Student: The target is plasmid stabilization system protein ParE from Epilithonimonas: MEIEIVWTDRAEKGLFKTIEYLKSNWTKKEILRLEDNIHKFIERIKLQPSLYPKTIRFKHLHKGMVDENNYIVYKINPKKKQIVIINFRDGKQKSIY

The starting nanobody, numbered sequentially along its chain, is: DVQLQESGGGLVQAGGSLRLSCAASGSFFKALSSGWWRQAPGKEREFVARISRAGVTDLADSVKGRFTISIDSAENTLALQMNRLKPEDTAVYYCFAYFGRDYWGQGTQVTVSS

All structures and binding outcomes here are computed predictions, not measurements.

I'm tempted to drop the nanobody mutant V56A/Y98R from the panel. Would that mean missing a better binder?

Tutor: No, drop it; predicted binding declines. In the starting design, V56 in CDR2 rests against the target's K28, I31 and L32, while Y98 in CDR3 lies on the target's H39 and I42 and hydrogen-bonds to E43. Alanine offers less hydrophobic surface, and arginine replaces a flat ring with a flexible, charged chain. The mutant has no reliable docked position, and either mutation could be responsible.

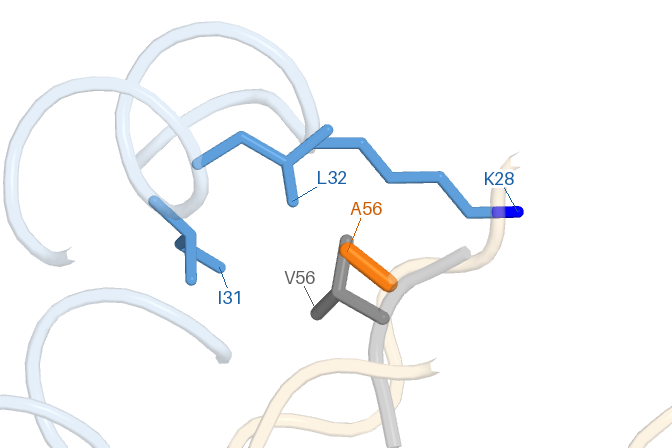
V56A beside the target's K28, I31 and L32, with the old side chain gray, the new one orange and target residues blue. Throughout, dashed lines are the polar contacts of just the one model drawn; some don't hold up in repeat predictions, and the text doesn't count them.

Student: Is Y98I likely to gain or lose affinity for the target?

Tutor: Likely to lose affinity, with no trustworthy complex predicted. Isoleucine is hydrophobic, but it has neither a ring to lay against the target's H39 nor a hydroxyl for E43. This single mutation suggests that hydrophobicity alone isn't enough here.

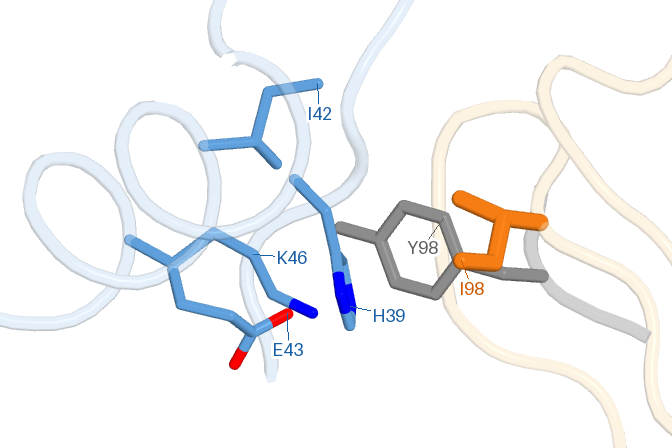
Y98I with the target's H39, I42, E43 and K46.

Student: Tighter or looser binding after R53T/Y98F?

Tutor: Looser, the prediction says. The binder's R53, in CDR2, forms a salt bridge with the target's E12, which short, neutral threonine cannot make. Phenylalanine keeps the ring at 98 but lacks the hydroxyl. The mutant's placement is uncertain, and with both changed we can't tell what the hydroxyl alone is worth.

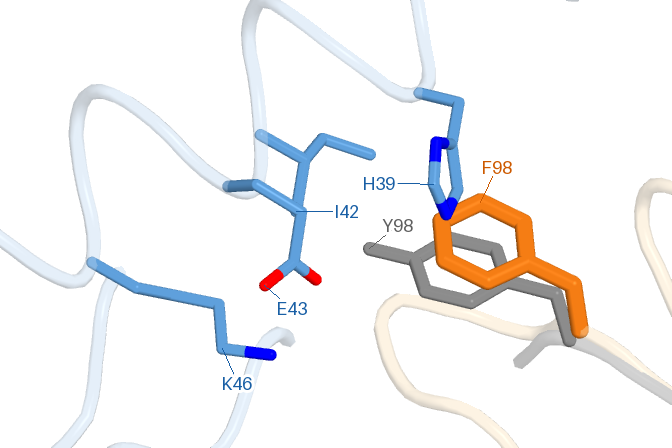
Y98F, laid onto the earlier design's pose, with the target's H39, I42, E43 and K46.

Student: Would I miss a better binder by skipping L32I/Y98V?

Tutor: No, binding is predicted to weaken. The binder's L32, in CDR1, sits against the target's E35, I38 and H39. Isoleucine branches closer to the backbone and may fit differently, while valine removes both ring and hydroxyl at 98. No convincing complex emerges, though the change at 98 might be enough to explain that.

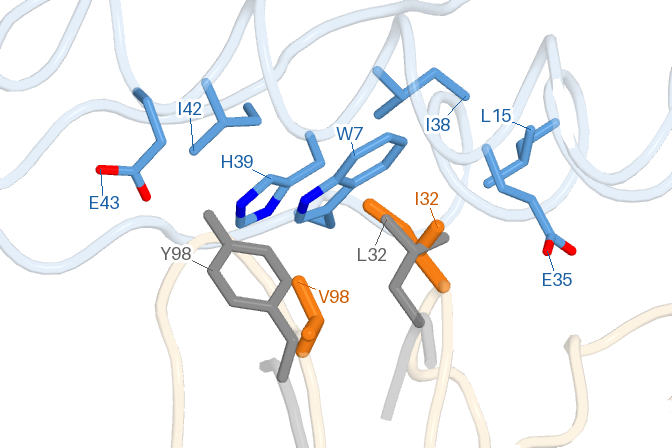
L32I/Y98V with the target's W7, L15, E35, I38, H39, I42 and E43.

Student: Assess whether R50G/D102G is likely to gain or lose affinity.

Tutor: It's expected to lose affinity. The binder's R50, in CDR2, forms a salt bridge with the target's D36, and its D102, in CDR3, only grazes H39. Glycines remove those side chains and may make the backbone floppier. Either effect could be why the mutant has no clear docking position.

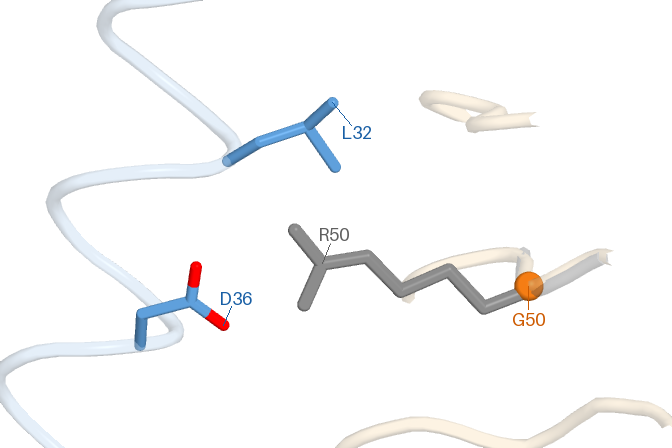
R50G, laid onto the earlier design's pose, with the target's L32 and D36.

Student: Tighter or looser after G100R/D102E?

Tutor: Predicted looser, and the binding arrangement becomes doubtful. G100 in CDR3 hydrogen-bonds through its backbone to the target's K46. Arginine could crowd that approach or bring positive charge too near the lysine. Glutamate at 102 keeps the charge but extends it, and its share of the loss is unknown.

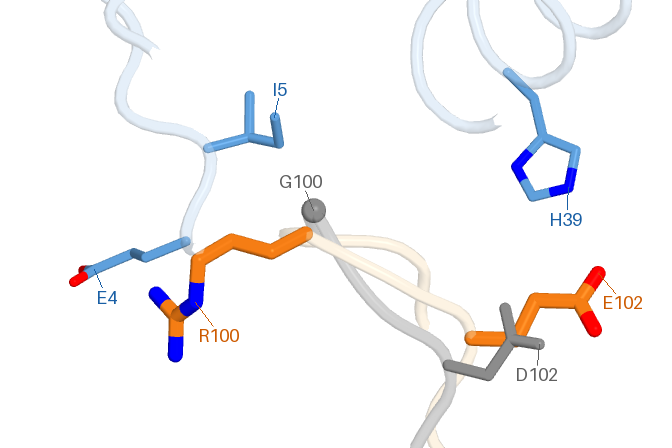
G100R/D102E with the target's E4, I5 and H39.

Student: Suppose I drop V56G/Y98D. Do I lose a better binder?

Tutor: No, its computed binding declines. Glycine leaves no side chain at 56 to cover the target's I31 and L32, and aspartate at 98 would put a negative charge near the target's E43. Both are plausible liabilities, but there is no dependable model of this complex to inspect.

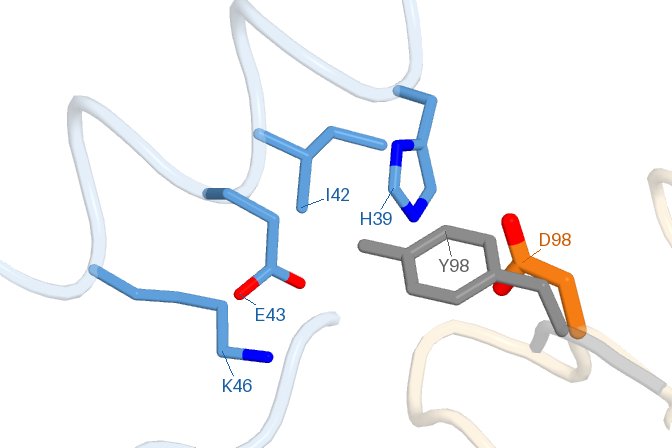
Y98D, laid onto the earlier design's pose, with the target's H39, I42, E43 and K46.

Student: Should Y98L gain or lose affinity?

Tutor: It's predicted to lose affinity, again without a well-defined complex. Leucine branches differently from isoleucine, yet neither substitutes for tyrosine. I infer that the target's H39 and E43 favor the ring, the hydroxyl or both.

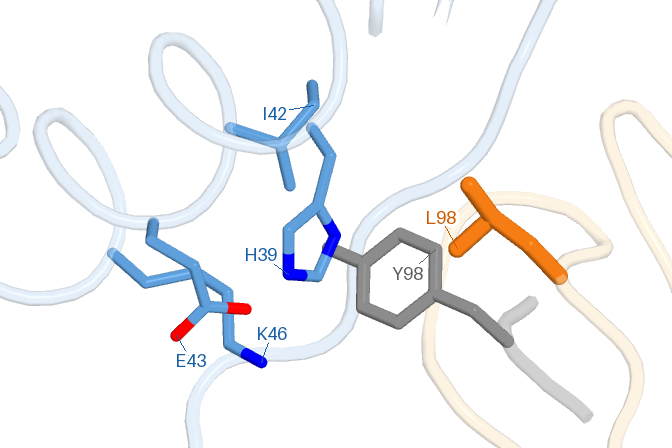
Y98L with the target's H39, I42, E43 and K46.

Student: Tighter or looser with A54Y/Y98K?

Tutor: Looser in the modelling, which can't place it with confidence. A54 in CDR2 nestles against the target's K23, where tyrosine may be too large. Lysine at 98 could in principle pair with the target's E43, but it gives up the ring. The starting design remains the running best.

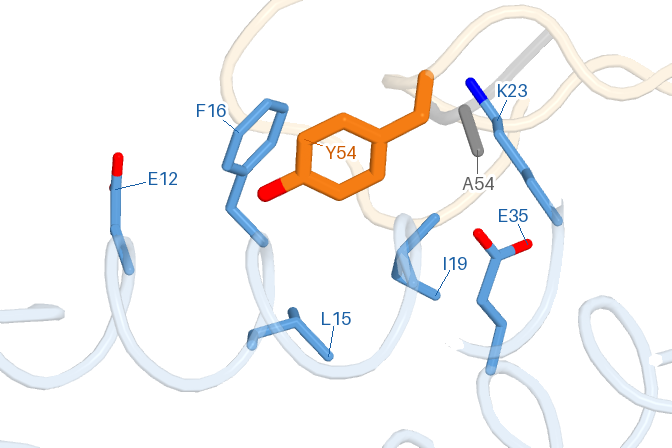
A54Y with the target's E12, L15, F16, I19, K23 and E35.

Student: I'm tempted to leave out F28L/F99Y. Would I be missing a better binder?

Tutor: No, it's predicted to bind about the same. The binder's position 28, in CDR1, makes no lasting target contact with either side chain. In CDR3, F99 has none either, and Y99 merely brushes the target's I5. Little changes at the interface, and neither mutation is carried forward.

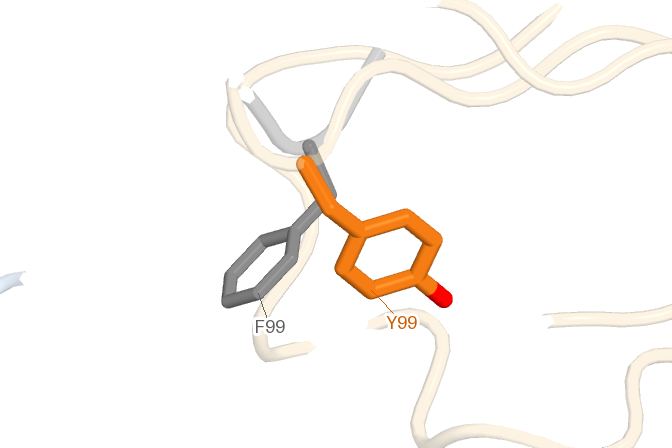
F99Y, with no target residue close enough to be drawn.

Student: Is S52N likely to gain or lose affinity?

Tutor: Likely to lose it. S52 in CDR2 hydrogen-bonds to the target's E35. Asparagine can donate hydrogen bonds too, but the mutant yields no credible docked arrangement. Its larger amide probably misses the distance or angle that serine's small hydroxyl achieves.

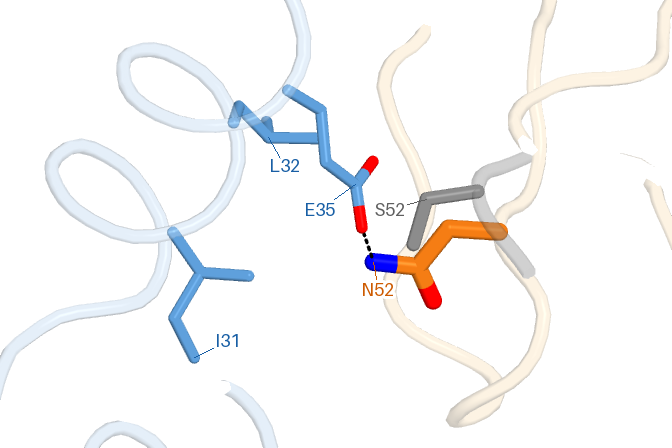
S52N with the target's I31, L32 and E35.

Student: Tighter or looser binding after T57V/D58N?

Tutor: Computed to be looser. In CDR2, T57 lightly touches the target's K28 and L32, and D58 leans on that same leucine. The mutations roughly preserve shape while removing a hydroxyl and a charge. The mutant's position is unresolved, and those contacts don't explain why.

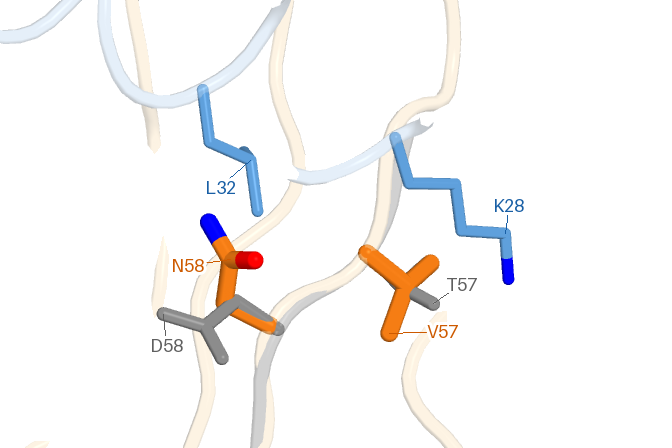
T57V/D58N, laid onto the earlier design's pose, with the target's K28 and L32.

Student: If I drop V56I/R101N, do I miss a better binder?

Tutor: Yes, keep it; it's predicted to bind far better and becomes the running best. I56 meets the target's K28, I31 and L32 as valine did, with an extra carbon that may improve the fit. In CDR3, R101 had a salt bridge to the target's E2. N101 instead hydrogen-bonds to E2 and to the backbone of I3 and I5, and rests against E4. A short amide seems well suited to the backbone groups along this strand's edge, though neither mutation can be credited alone.

Other contacts shift too. The binder's L32 now lies against the target's W7, and the backbones of A54 and F99 hydrogen-bond to the target's E35 and W7, respectively. Meanwhile the binder's R50 loses its salt bridge to D36, D58 leaves the target's L32, and Y98 leaves I42.

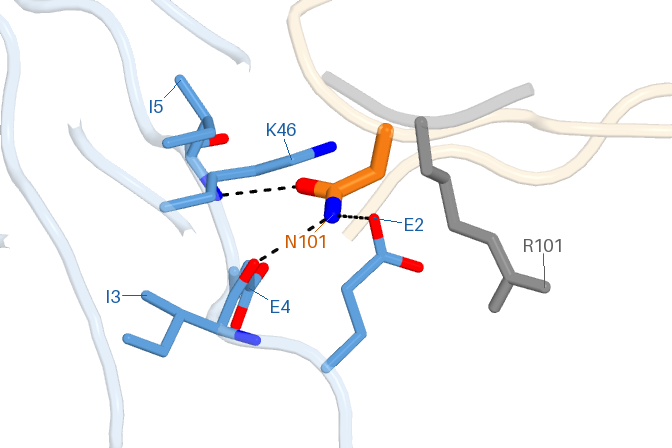
R101N with the target's E2, I3, E4, I5 and K46.

Student: On that running best, is F99Y likely to gain or lose affinity?

Tutor: Likely to gain affinity, so it's carried forward. Position 99 keeps its backbone hydrogen bond to the target's W7, and the binder's R53 picks up contact with L15. The added hydroxyl has no evident target partner, so the contacts don't fully explain the gain. The same mutation made no clear difference alongside F28L in the starting design, so its value may depend on the surrounding sequence.

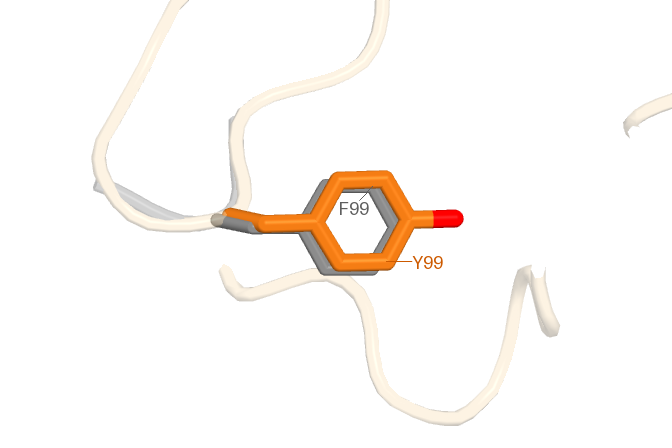
F99Y, with no target residue near enough to show.

Student: Tighter or looser after L32F/A54N?

Tutor: Predicted to be far looser than the running best. The binder's L32 sits against the target's W7, and A54's backbone bonds to E35. Both replacements are larger and could crowd these close approaches. With no reliable structure for the mutant, that remains an inference.

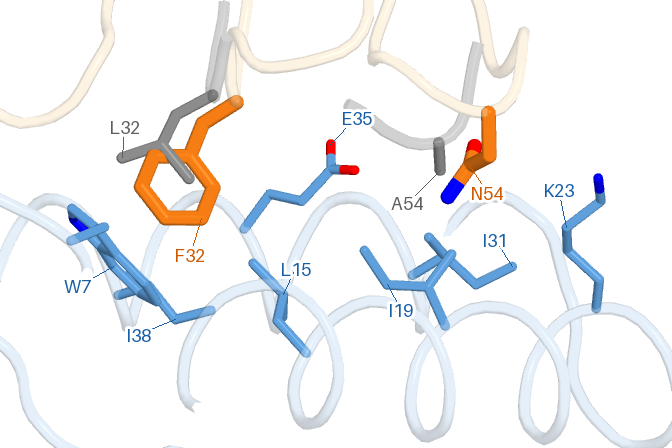
L32F/A54N with the target's W7, L15, I19, K23, I31, E35 and I38.

Student: Would dropping A54D/I56L cost me a better binder?

Tutor: No, drop it; predicted binding falls sharply, and the docking is unconvincing. Aspartate at 54 would bring negative charge near the target's E35, the partner of that position's backbone. Leucine at 56 changes the branching against the target's K28, I31 and L32. Either could disturb CDR2's fit.

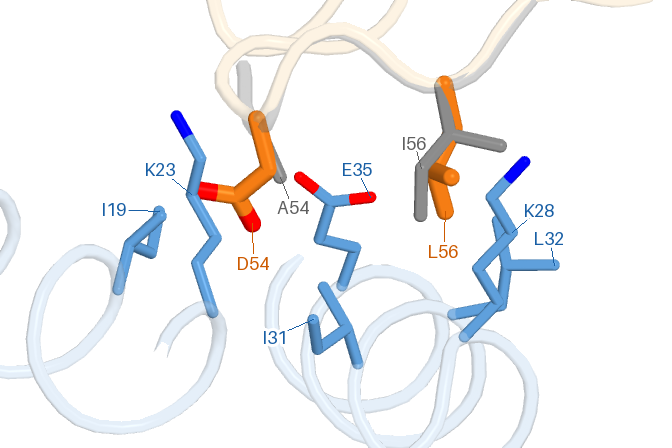
A54D/I56L, laid onto the earlier design's pose, with the target's I19, K23, K28, I31, L32 and E35.

Student: Assess R53P/A54V for a gain or loss of affinity.

Tutor: A large loss is predicted, with no settled binding position. In the running best, R53 pairs with the target's E12 and lies along L15 and I19, while the backbones of both 53 and 54 hydrogen-bond to E35. Proline has no backbone NH to donate and restricts the loop's shape, and valine adds bulk next door. Either might break that attachment.

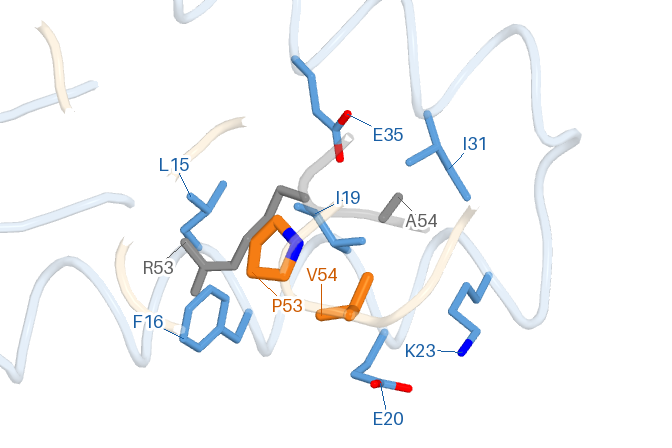
R53P/A54V with the target's L15, F16, I19, E20, K23, I31 and E35.

Student: Tighter or looser binding after F29S/R53Y?

Tutor: Tighter, by prediction, making it the new running best. Y53 gives up the salt bridge to the target's E12 but covers F16 as well as L15 and I19, and keeps the backbone bond to E35. A ring plausibly suits this hydrophobic helix face better than arginine does. The binder's K30 takes over the pairing with E12, and A54 gains a backbone hydrogen bond to the target's K23. The binder's D1 also ends up near the target's E4, a possible repulsion. Position 29 in CDR1 has no persistent target contact before or after, but an indirect contribution from serine can't be excluded.

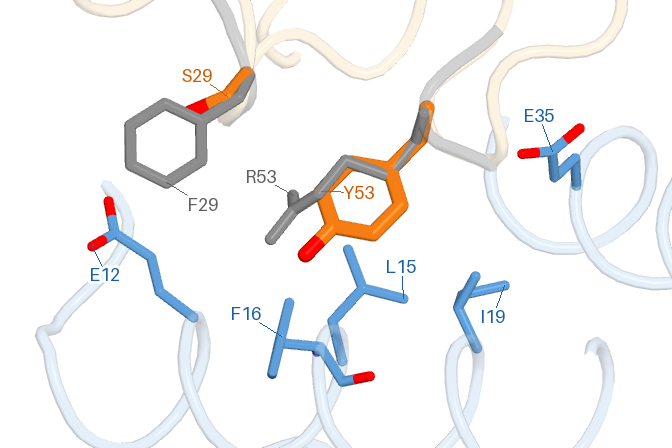
F29S/R53Y with the target's E12, L15, F16, I19 and E35.

Student: Which design is best overall?

Tutor: The one carrying F29S/R53Y/V56I/F99Y/R101N. It has a confidently modelled interface and is predicted to bind far better than the start.

Its sequence is: DVQLQESGGGLVQAGGSLRLSCAASGSFSKALSSGWWRQAPGKEREFVARISYAGITDLADSVKGRFTISIDSAENTLALQMNRLKPEDTAVYYCFAYYGNDYWGQGTQVTVSS

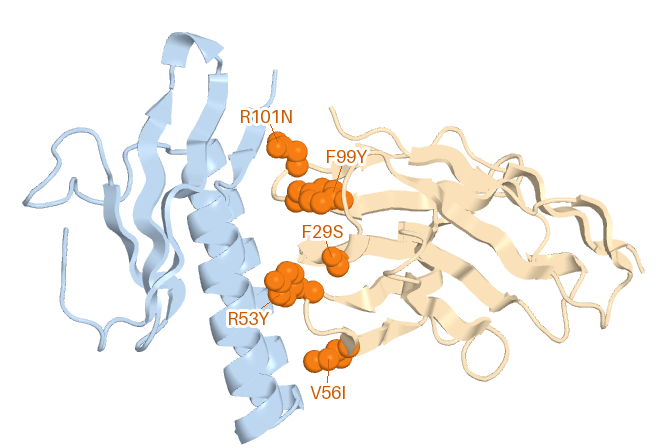
The whole final complex, with the target pale blue, the binder pale orange and side chains that differ from the start as orange spheres.

Student: What does this target want from a binder?

Tutor: The predictions favor hydrophobic cover for its helices, held in place by hydrogen bonds. In CDR2, that means tyrosine at 53 over the target's L15, F16 and I19, and isoleucine at 56 against its K28, I31 and L32. Small S52 and A54, together with the backbone at 53, attach to the target's E35. In CDR1, the binder's L32 meets W7 and its K30 pairs with E12.

In CDR3, they favor tyrosine at 98 for the target's H39 and E43, tyrosine at 99 with its backbone bonded to W7, glycine at 100 beside K46, and asparagine at 101 along the stretch from E2 to I5. Salt bridges seem negotiable, since those of the binder's R50, R53 and R101 all disappear in designs predicted to bind better.

The clearest things to avoid are aliphatic replacements for Y98 and asparagine in place of S52, each predicted to weaken the starting design on its own. Larger residues at binder positions 32, 54 and 100, proline at 53, and shrinking or rebranching position 56 also look unfavorable, though that evidence comes only from paired mutations.